# Design review: a minibinder against an Arthrobacter DUF1801 protein

The starting design was a helical, 63-residue minibinder set against the strands and loops of a DUF1801 domain-containing protein from Arthrobacter.

Target: MEPAEPSALTDYLASLNHPMRSSVQKLREAILSVDPRIRENVKWHSPNFFLRDDFATFNLNRPQAVQVVLHTGAKPKPEHREITVADPRKVLRWAGRNRGVITFPSRAAADAGLEDFTDVVRQWVSQLE

Starting binder: MEEFFENLSEEEIDKVIEFFEDYIIKNRGKLNLTEEDYELFHAAMVFGPPEYLYEFYKVLFEQ

A model of the two together, with the target as the first chain:
């Protein structure tokens, strides 16, 4: 299997000076594992993931946490169905209709929550248009 | 007006963002938002800093 070509996100992560950089890499890989069509880039100096529209953007402004914002893109769509997630571990903090925030306050928390995170992302992606 | 946005709590920021979304939807036929405007909204939605919220407010209401 050929190694993938470097992306802007790969270069970004190589130079990222964040204490939880290793967690960012694992969360990135988890998002990409959900669907082979998912694309990645860097937006506003942050990791960003998209299909037709952006749906996951990291917020790395806090040096002791990694936040991932799940959303349905910057262009509001009245026809878009409300996203619903089976989230028994309460990984997702709902910040509005079709916008949720996942926060990992440590590398240990990110490791422990990786499976639940991936499941939430899978459910989210399955409901995107 | 900028000071208003600087004093918002996290919950209030979330409500402002939802208000912007609803306003855009309701006024689609009247608004002429550029790709740059939507990029600003993306930053406001993800990061929530008062200056991005205020700049987007100006895009919607002061043009």
């Amino acid at each position: 299997m050929e190694p993938a070509e470097p992306s802007a996100l790969t270069d970004y992560l190589a130079s990222l000076n964040h204490p939880m950089r290793s967690s960012v890499q694992k969360l990135r890989e988890a998002i990409l594992s959900v669907d082979p069509r998912i694309r990645e880039n860097v937006k506003w100096h942050s990791p960003n993931f998209f299909l037709r529209d952006d749906f996951a953007t990291f917020n790395l402004n806090r040096p002791q946490a990694v936040q991932v914002v799940l959303h349905t893109g910057a262009k509001p769509k009245p026809e878009h169905r409300e996203i619903t997630v089976a989230d028994p571990r309460k990984v997702l903090r709902w910040a509005g209709r079709n916008r949720g925030v996942i926060t990992f306050p440590s590398r240990a928390a990110a490791d422990a929550g990786l499976e639940d995170f991936t499941d939430v992302v899978r459910q989210w992606v399955s409901q995107l248009e | 007006m900028e000071e208003f946005f600087e004093n918002l709590s996290e919950e209030e920021i979330d409500k402002v963002i939802e208000f912007f979304e609803d306003y855009i939807i309701k006024n689609r036929g009247k608004l002429n938002l550029t790709e740059e405007d939507y990029e600003l909204f993306h930053a406001a939605m993800v990061f929530g800093p008062p200056e991005y919220l205020y700049e987007f407010y100006k895009v919607l209401f002061e043009q």

The binder's second helix presented acidic residues to target Arg93, Arg97 and Arg99, and isoleucines to the loop around target Pro76. Its third helix ran from that loop to target Trp44, Thr57 and Asn59. Every structure here, and every gain, loss or neutral effect, was computed rather than measured. Each mutant was made from the best design so far, called the reference, and compared with it.

## Mutant 1

Glu18→Val removed a salt bridge and a hydrogen bond to target Arg97. Predicted affinity rose, and this mutant became the reference. Valine only grazed target Ala95, Gly96 and Arg99, while binder Asp14 gained a backbone hydrogen bond to Arg99 and binder Met45 lost one. An uncharged residue may have been cheaper to shield from water here.

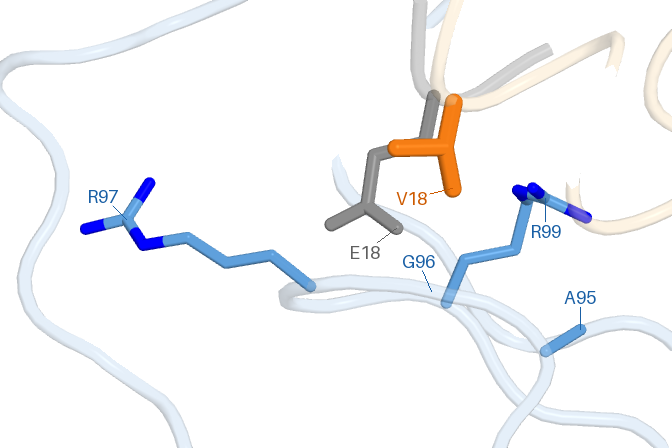
Glu18→Val, with the old side chain gray, the new one orange, and target Ala95, Gly96, Arg97 and Arg99 blue. Throughout, dashed lines are the polar contacts of just the one model drawn; only those that persist from model to model count as bonds in the text.

## Mutant 2

Glu10→Gln neutralized a residue that formed salt bridges with target Arg62 and Arg93. The mutation was predicted to be tolerated, but was not kept. Glutamine retained only faint contact with Arg93, suggesting that those bridges contributed little net benefit.

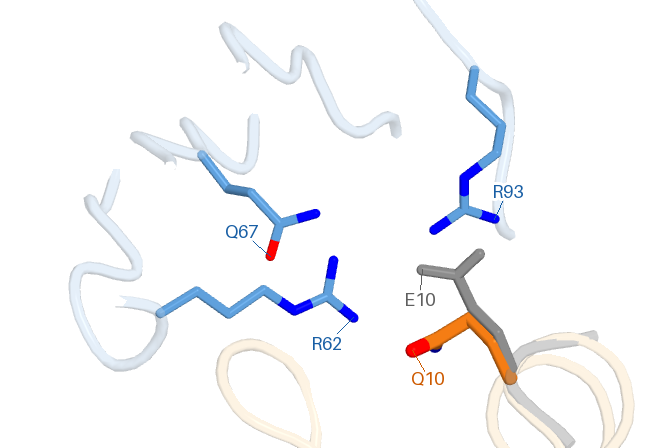
Glu10→Gln with target Arg62, Gln67 and Arg93.

## Mutant 3

Glu10→Asp, Val18→Glu, His42→Tyr and Met45→Leu came together. His42 had hydrogen-bonded to target Thr57, and Met45 had rested against target His71 and Arg99. The set was predicted to impair binding and was dropped. Tyr42 added a hydrogen bond to target Asn48 and Leu45 kept methionine's partners, but Asp10 lost its salt bridges and Glu18 recovered none. Lost backbone hydrogen bonds to target Asn59 and Arg99 may also have mattered.

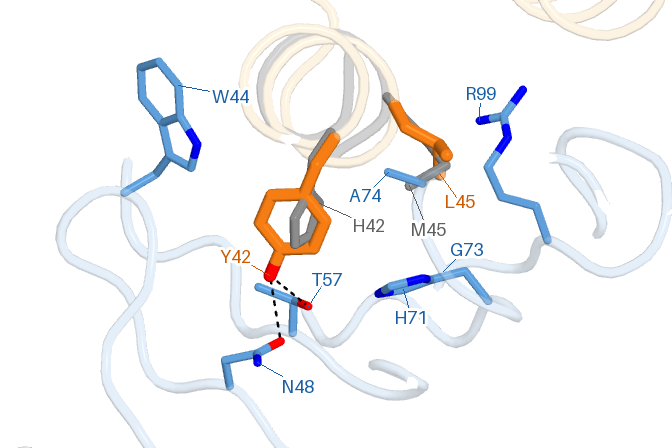
His42→Tyr and Met45→Leu with target Asn48, Thr57, His71 and Arg99.

## Mutant 4

This mutant combined Glu10→Ala, Ile25→Leu, Glu35→Asp and Phe47→Pro. Phe47 had lain against target Trp44, Ser46 and Asn59, and Glu35 had paired with target Lys75. Predicted affinity fell sharply, so the reference stood. Leu25 preserved its contacts, but positions 10 and 35 lost their salt bridges. Pro47 made backbone hydrogen bonds to target Asn59 and Asn61, perhaps a poor exchange for aromatic packing, although no mutation was isolated.

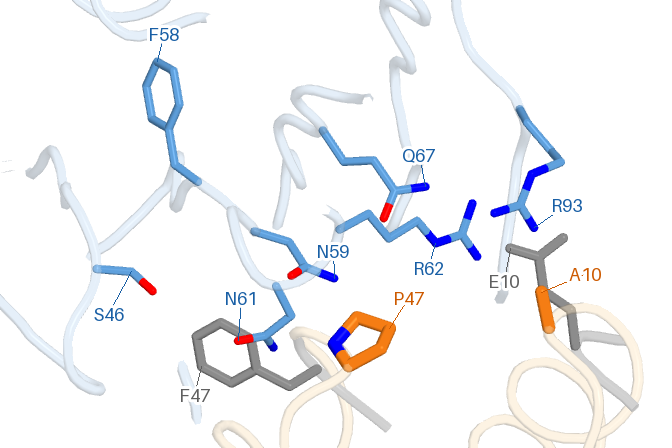
Phe47→Pro and Glu10→Ala with target Ser46, Asn59, Asn61, Arg62 and Arg93.

## Mutant 5

Among Glu2→Leu, Lys15→Ala, His42→Gly and Ala44→Val, only the histidine had steady target partners: Lys43, Asp54, Thr57, His71 and Ala74. The combination was predicted to be advantageous, and all four mutations entered the reference. Gly42 made little contact, and the other three made none consistently. However, binder Tyr38 and Phe41 now reached target Pro76, and binder Val46 reached target Trp44. Removing bulk may have let the helix settle better, though glycine was never tested alone.

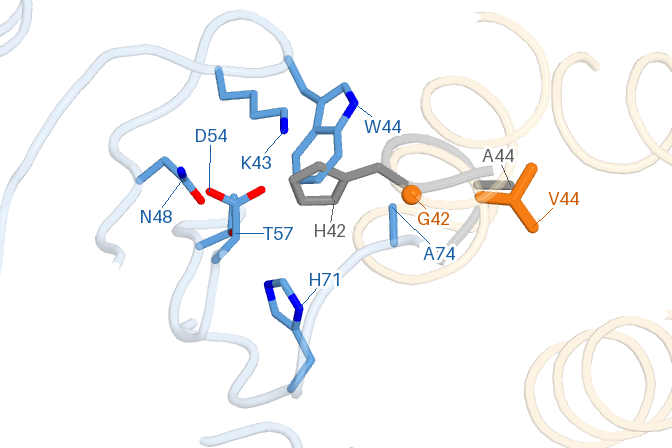
His42→Gly and Ala44→Val with target Lys43, Trp44, Asp54, Thr57 and Ala74.

## Mutant 6

Arg28→Pro replaced the salt-bridge partner of target Glu79. Predicted affinity held level, and the reference stayed. Proline had no lasting target contact, suggesting that this bridge was dispensable.

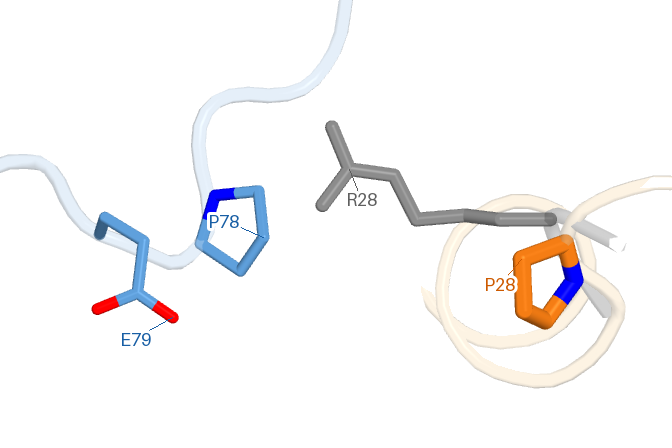
Arg28→Pro with target Pro78 and Glu79.

## Mutant 7

Ile24→Tyr enlarged a side chain that leaned on target Pro76. It was predicted to be severely damaging and was discarded. Tyrosine still touched Pro76, but binder Glu35, Tyr38 and Val46 lost their respective contacts with target Lys75, Pro76 and Val69. The larger ring probably displaced the neighboring helix.

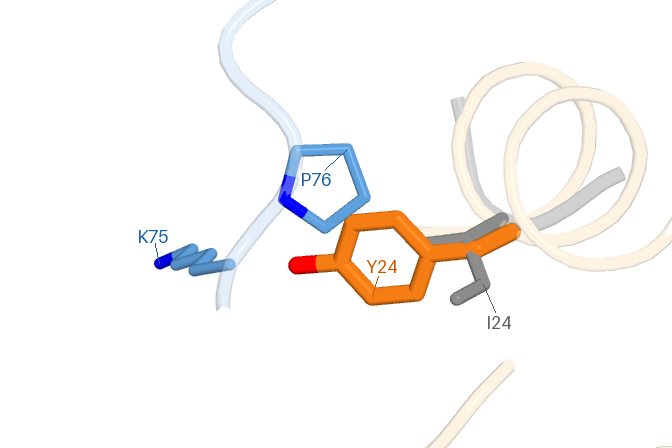
Ile24→Tyr with target Lys75 and Pro76.

## Mutant 8

Arg28→Ser put a small polar residue in place of the arginine paired with target Glu79. The predicted effect was neutral, and serine was not adopted. It made no stable target contact, while binder Glu39 gained a hydrogen bond to target Trp44. The bridge again appeared unimportant.

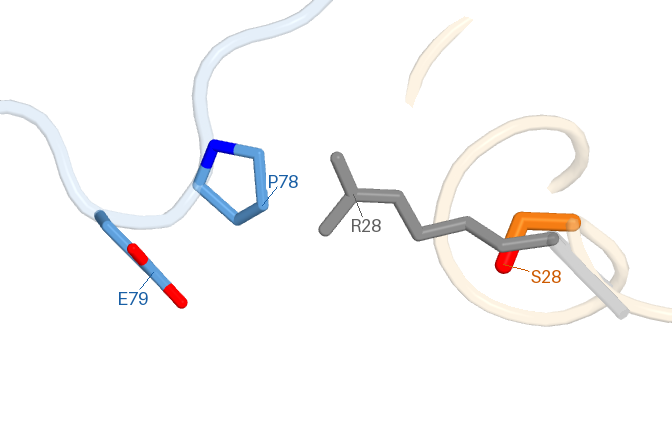
Arg28→Ser with target Pro78 and Glu79.

## Mutant 9

Glu10→Asp, Ile17→Leu, Ile24→Val and Tyr38→Ile altered residues that together touched target Arg93, Arg99, Lys75 and Pro76. They were predicted to impair binding greatly, and none was kept. The binder could not be placed reliably on the target, so no contacts were available to explain the loss.

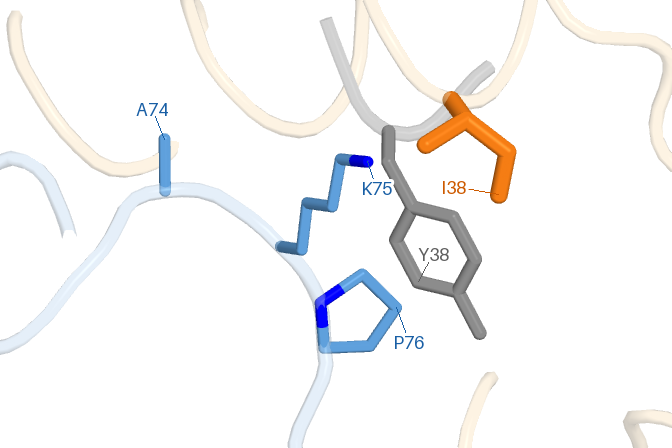
Tyr38→Ile with target Ala74, Lys75 and Pro76.

## Mutant 10

Arg28→Lys conserved the positive charge that had paired with target Glu79. Predicted affinity was essentially unchanged, leaving the reference in place. Lysine did not maintain the bridge, and like proline and serine suggested a permissive position.

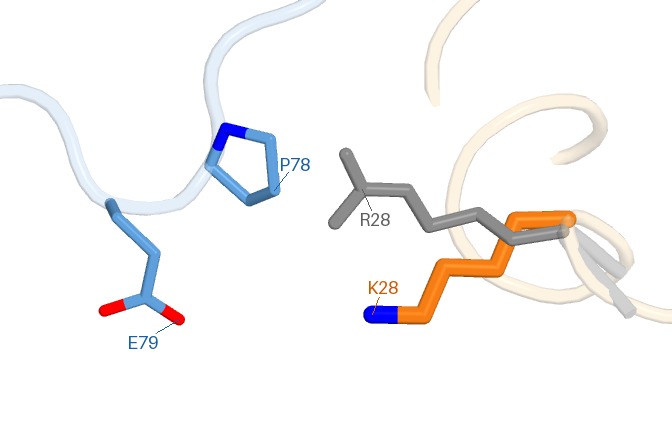
Arg28→Lys with target Pro78 and Glu79.

## Mutant 11

Val18→Leu lengthened a residue in light contact with target Ala95, Gly96 and Arg99. Leucine was predicted to be tolerated, but valine stayed. The new side chain merely brushed target Arg97 and Arg99, apparently finding no pocket to fill.

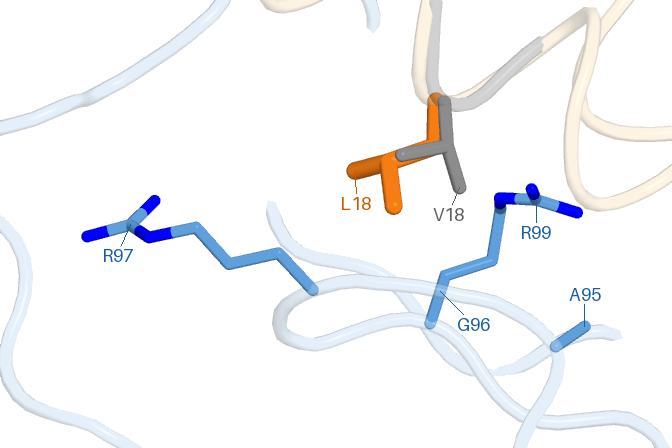
Val18→Leu with target Ala95, Gly96, Arg97 and Arg99.

## Mutant 12

Pro49→Lys changed a loop residue with no persistent target contact. It was predicted to improve binding and joined the reference. Lysine lightly touched target Asn61, while binder Val46 lost contact with target Val69. These contacts did not explain the gain; altered loop flexibility or charge may have contributed.

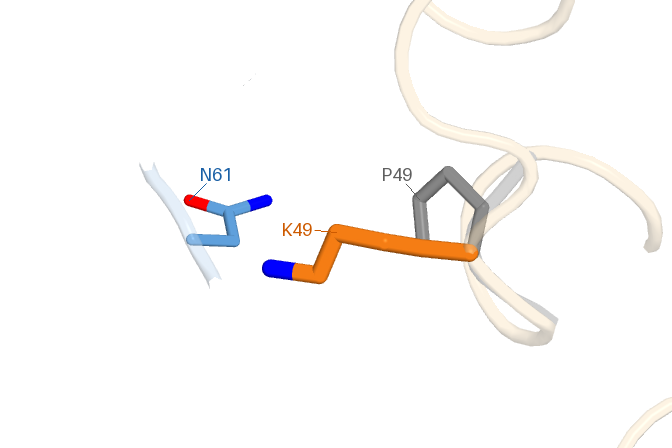
Pro49→Lys with target Asn61.

## Mutant 13

Glu39→Asp shortened a residue with a backbone hydrogen bond to target Trp44. Predicted affinity hardly moved, and glutamate was retained. Aspartate kept that bond and added another to Trp44, which may have done little more than replace a bond to water.

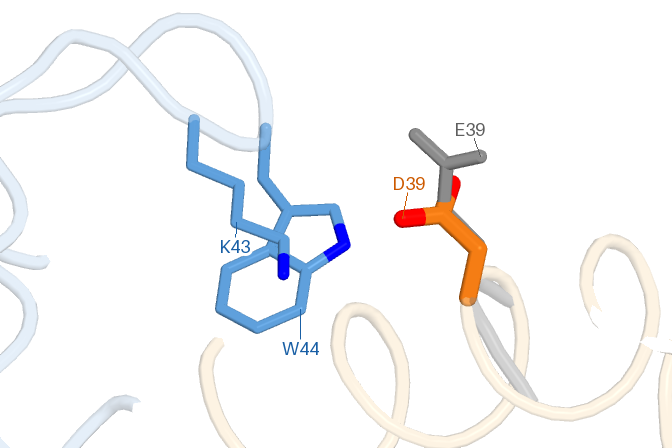
Glu39→Asp with target Lys43 and Trp44.

## Mutant 14

Asp14→Arg, Tyr38→Trp, Ala43→Ile and Val46→Asn were combined. On the target, Asp14 had paired with Arg93, Tyr38 had touched Lys75 and Pro76, and the other two had met Trp44. Predicted affinity fell, and the set was dropped. Trp38 and Asn46 widened their contacts, but Arg14 brought positive charge beside target Arg93, which also lost its bridge to binder Glu10. Binder Ile17 left target Arg99 as well. Repulsion was a plausible but unisolated cause.

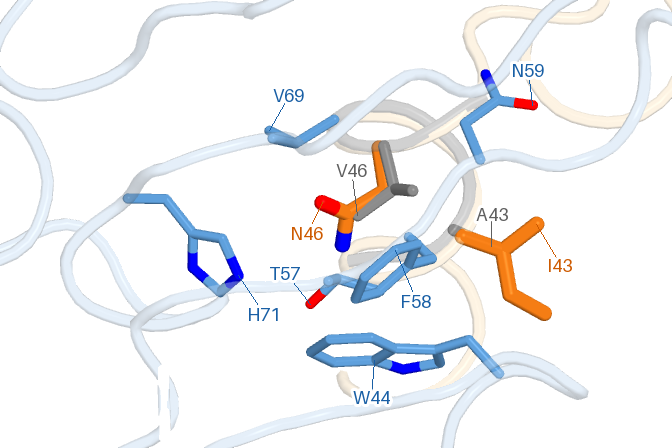
Val46→Asn and Ala43→Ile with target Trp44, Thr57, Asn59 and Val69.

## Mutant 15

Gly42→Lys added a long, charged side chain where glycine had skimmed target Trp44 and Ala74. Predicted affinity fell steeply, so glycine remained. Lysine formed salt bridges with target Asp53 and Asp54 but sat near target Lys43. Binder Glu39 lost its backbone bond to Trp44, and binder Met45 and Val46 lost packing contacts. Crowding and repulsion probably outweighed the new bridges.

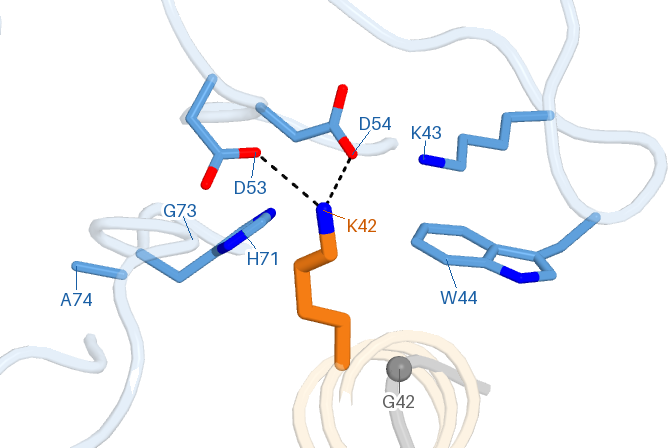
Gly42→Lys with target Lys43, Trp44, Asp53 and Asp54.

## Mutant 16

This mutant carried Ile17→Gly, Val18→Glu, Glu21→Leu and Phe47→Tyr. On the target, Ile17 had contacted Arg99, Glu21 had met Pro76, and Phe47 had covered Trp44, Asn59 and Asn61. The combination was predicted to be highly damaging and was not kept. Glu18 paired with target Arg99, Leu21 stayed against Pro76, and Tyr47 added hydrogen bonds to target Trp44 and Ser46. Gly17, however, lost contact and may have weakened its helix, though the individual effects could not be separated.

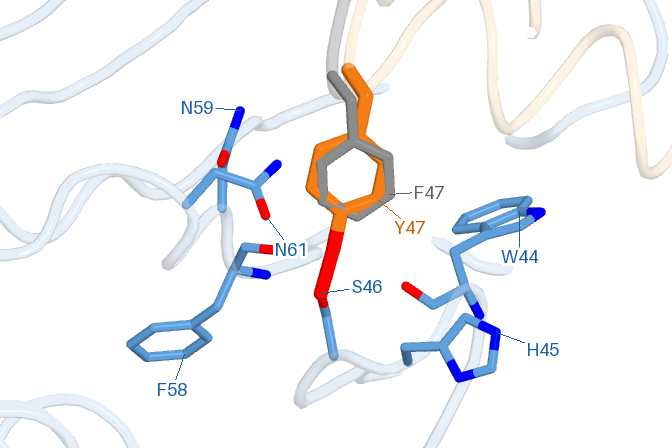
Phe47→Tyr with target Trp44, Ser46, Asn59 and Asn61.

## The final design

Mutant 12 was the best overall: MLEFFENLSEEEIDAVIVFFEDYIIKNRGKLNLTEEDYELFGAVMVFGKPEYLYEFYKVLFEQ

It carried Glu2→Leu, Lys15→Ala, Glu18→Val, His42→Gly, Ala44→Val and Pro49→Lys. Its interface was confidently modelled, and its predicted binding was far better than that of the starting design.

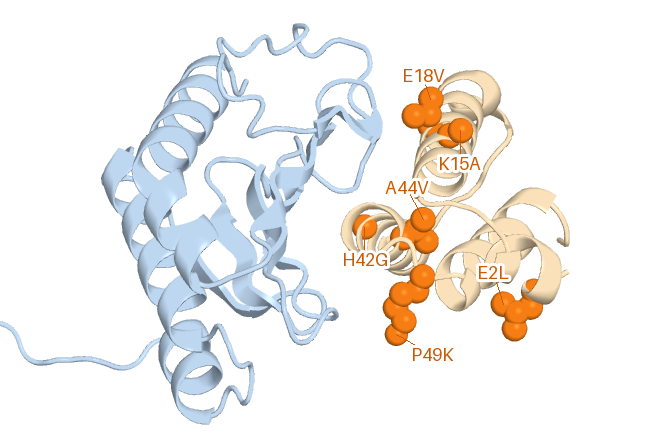
The final complex, with the target pale blue, the binder pale orange and side chains that differ from the start as orange spheres.

## What the predictions favored

The favored interface rested on two binder helices. Glu21, Ile24, Ile25 and Tyr38 gathered around target Pro76, with binder Glu35 paired to target Lys75. Nonpolar Ala43, Val46 and Phe47 covered target Trp44, while binder Glu39 and Val46 made backbone hydrogen bonds to target Trp44 and Asn59, respectively. Binder Ile17 and Met45 lay against target Arg99, and acidic Glu10 and Asp14 faced target Arg93. Most of these positions were never mutated alone, so their preferences remained inferences.

Within the binder, the predictions favored valine or leucine at 18, isoleucine over tyrosine at 24, glycine at 42 and lysine over proline at 49. Position 28 was permissive, while 10 accepted glutamine and 39 aspartate. They argued against aromatic bulk at 24 and a long positive side chain at 42, and less certainly against arginine at 14, glycine at 17 and proline at 47. Overall, they favored preserving the fit of both helices over adding salt bridges or hydrogen bonds.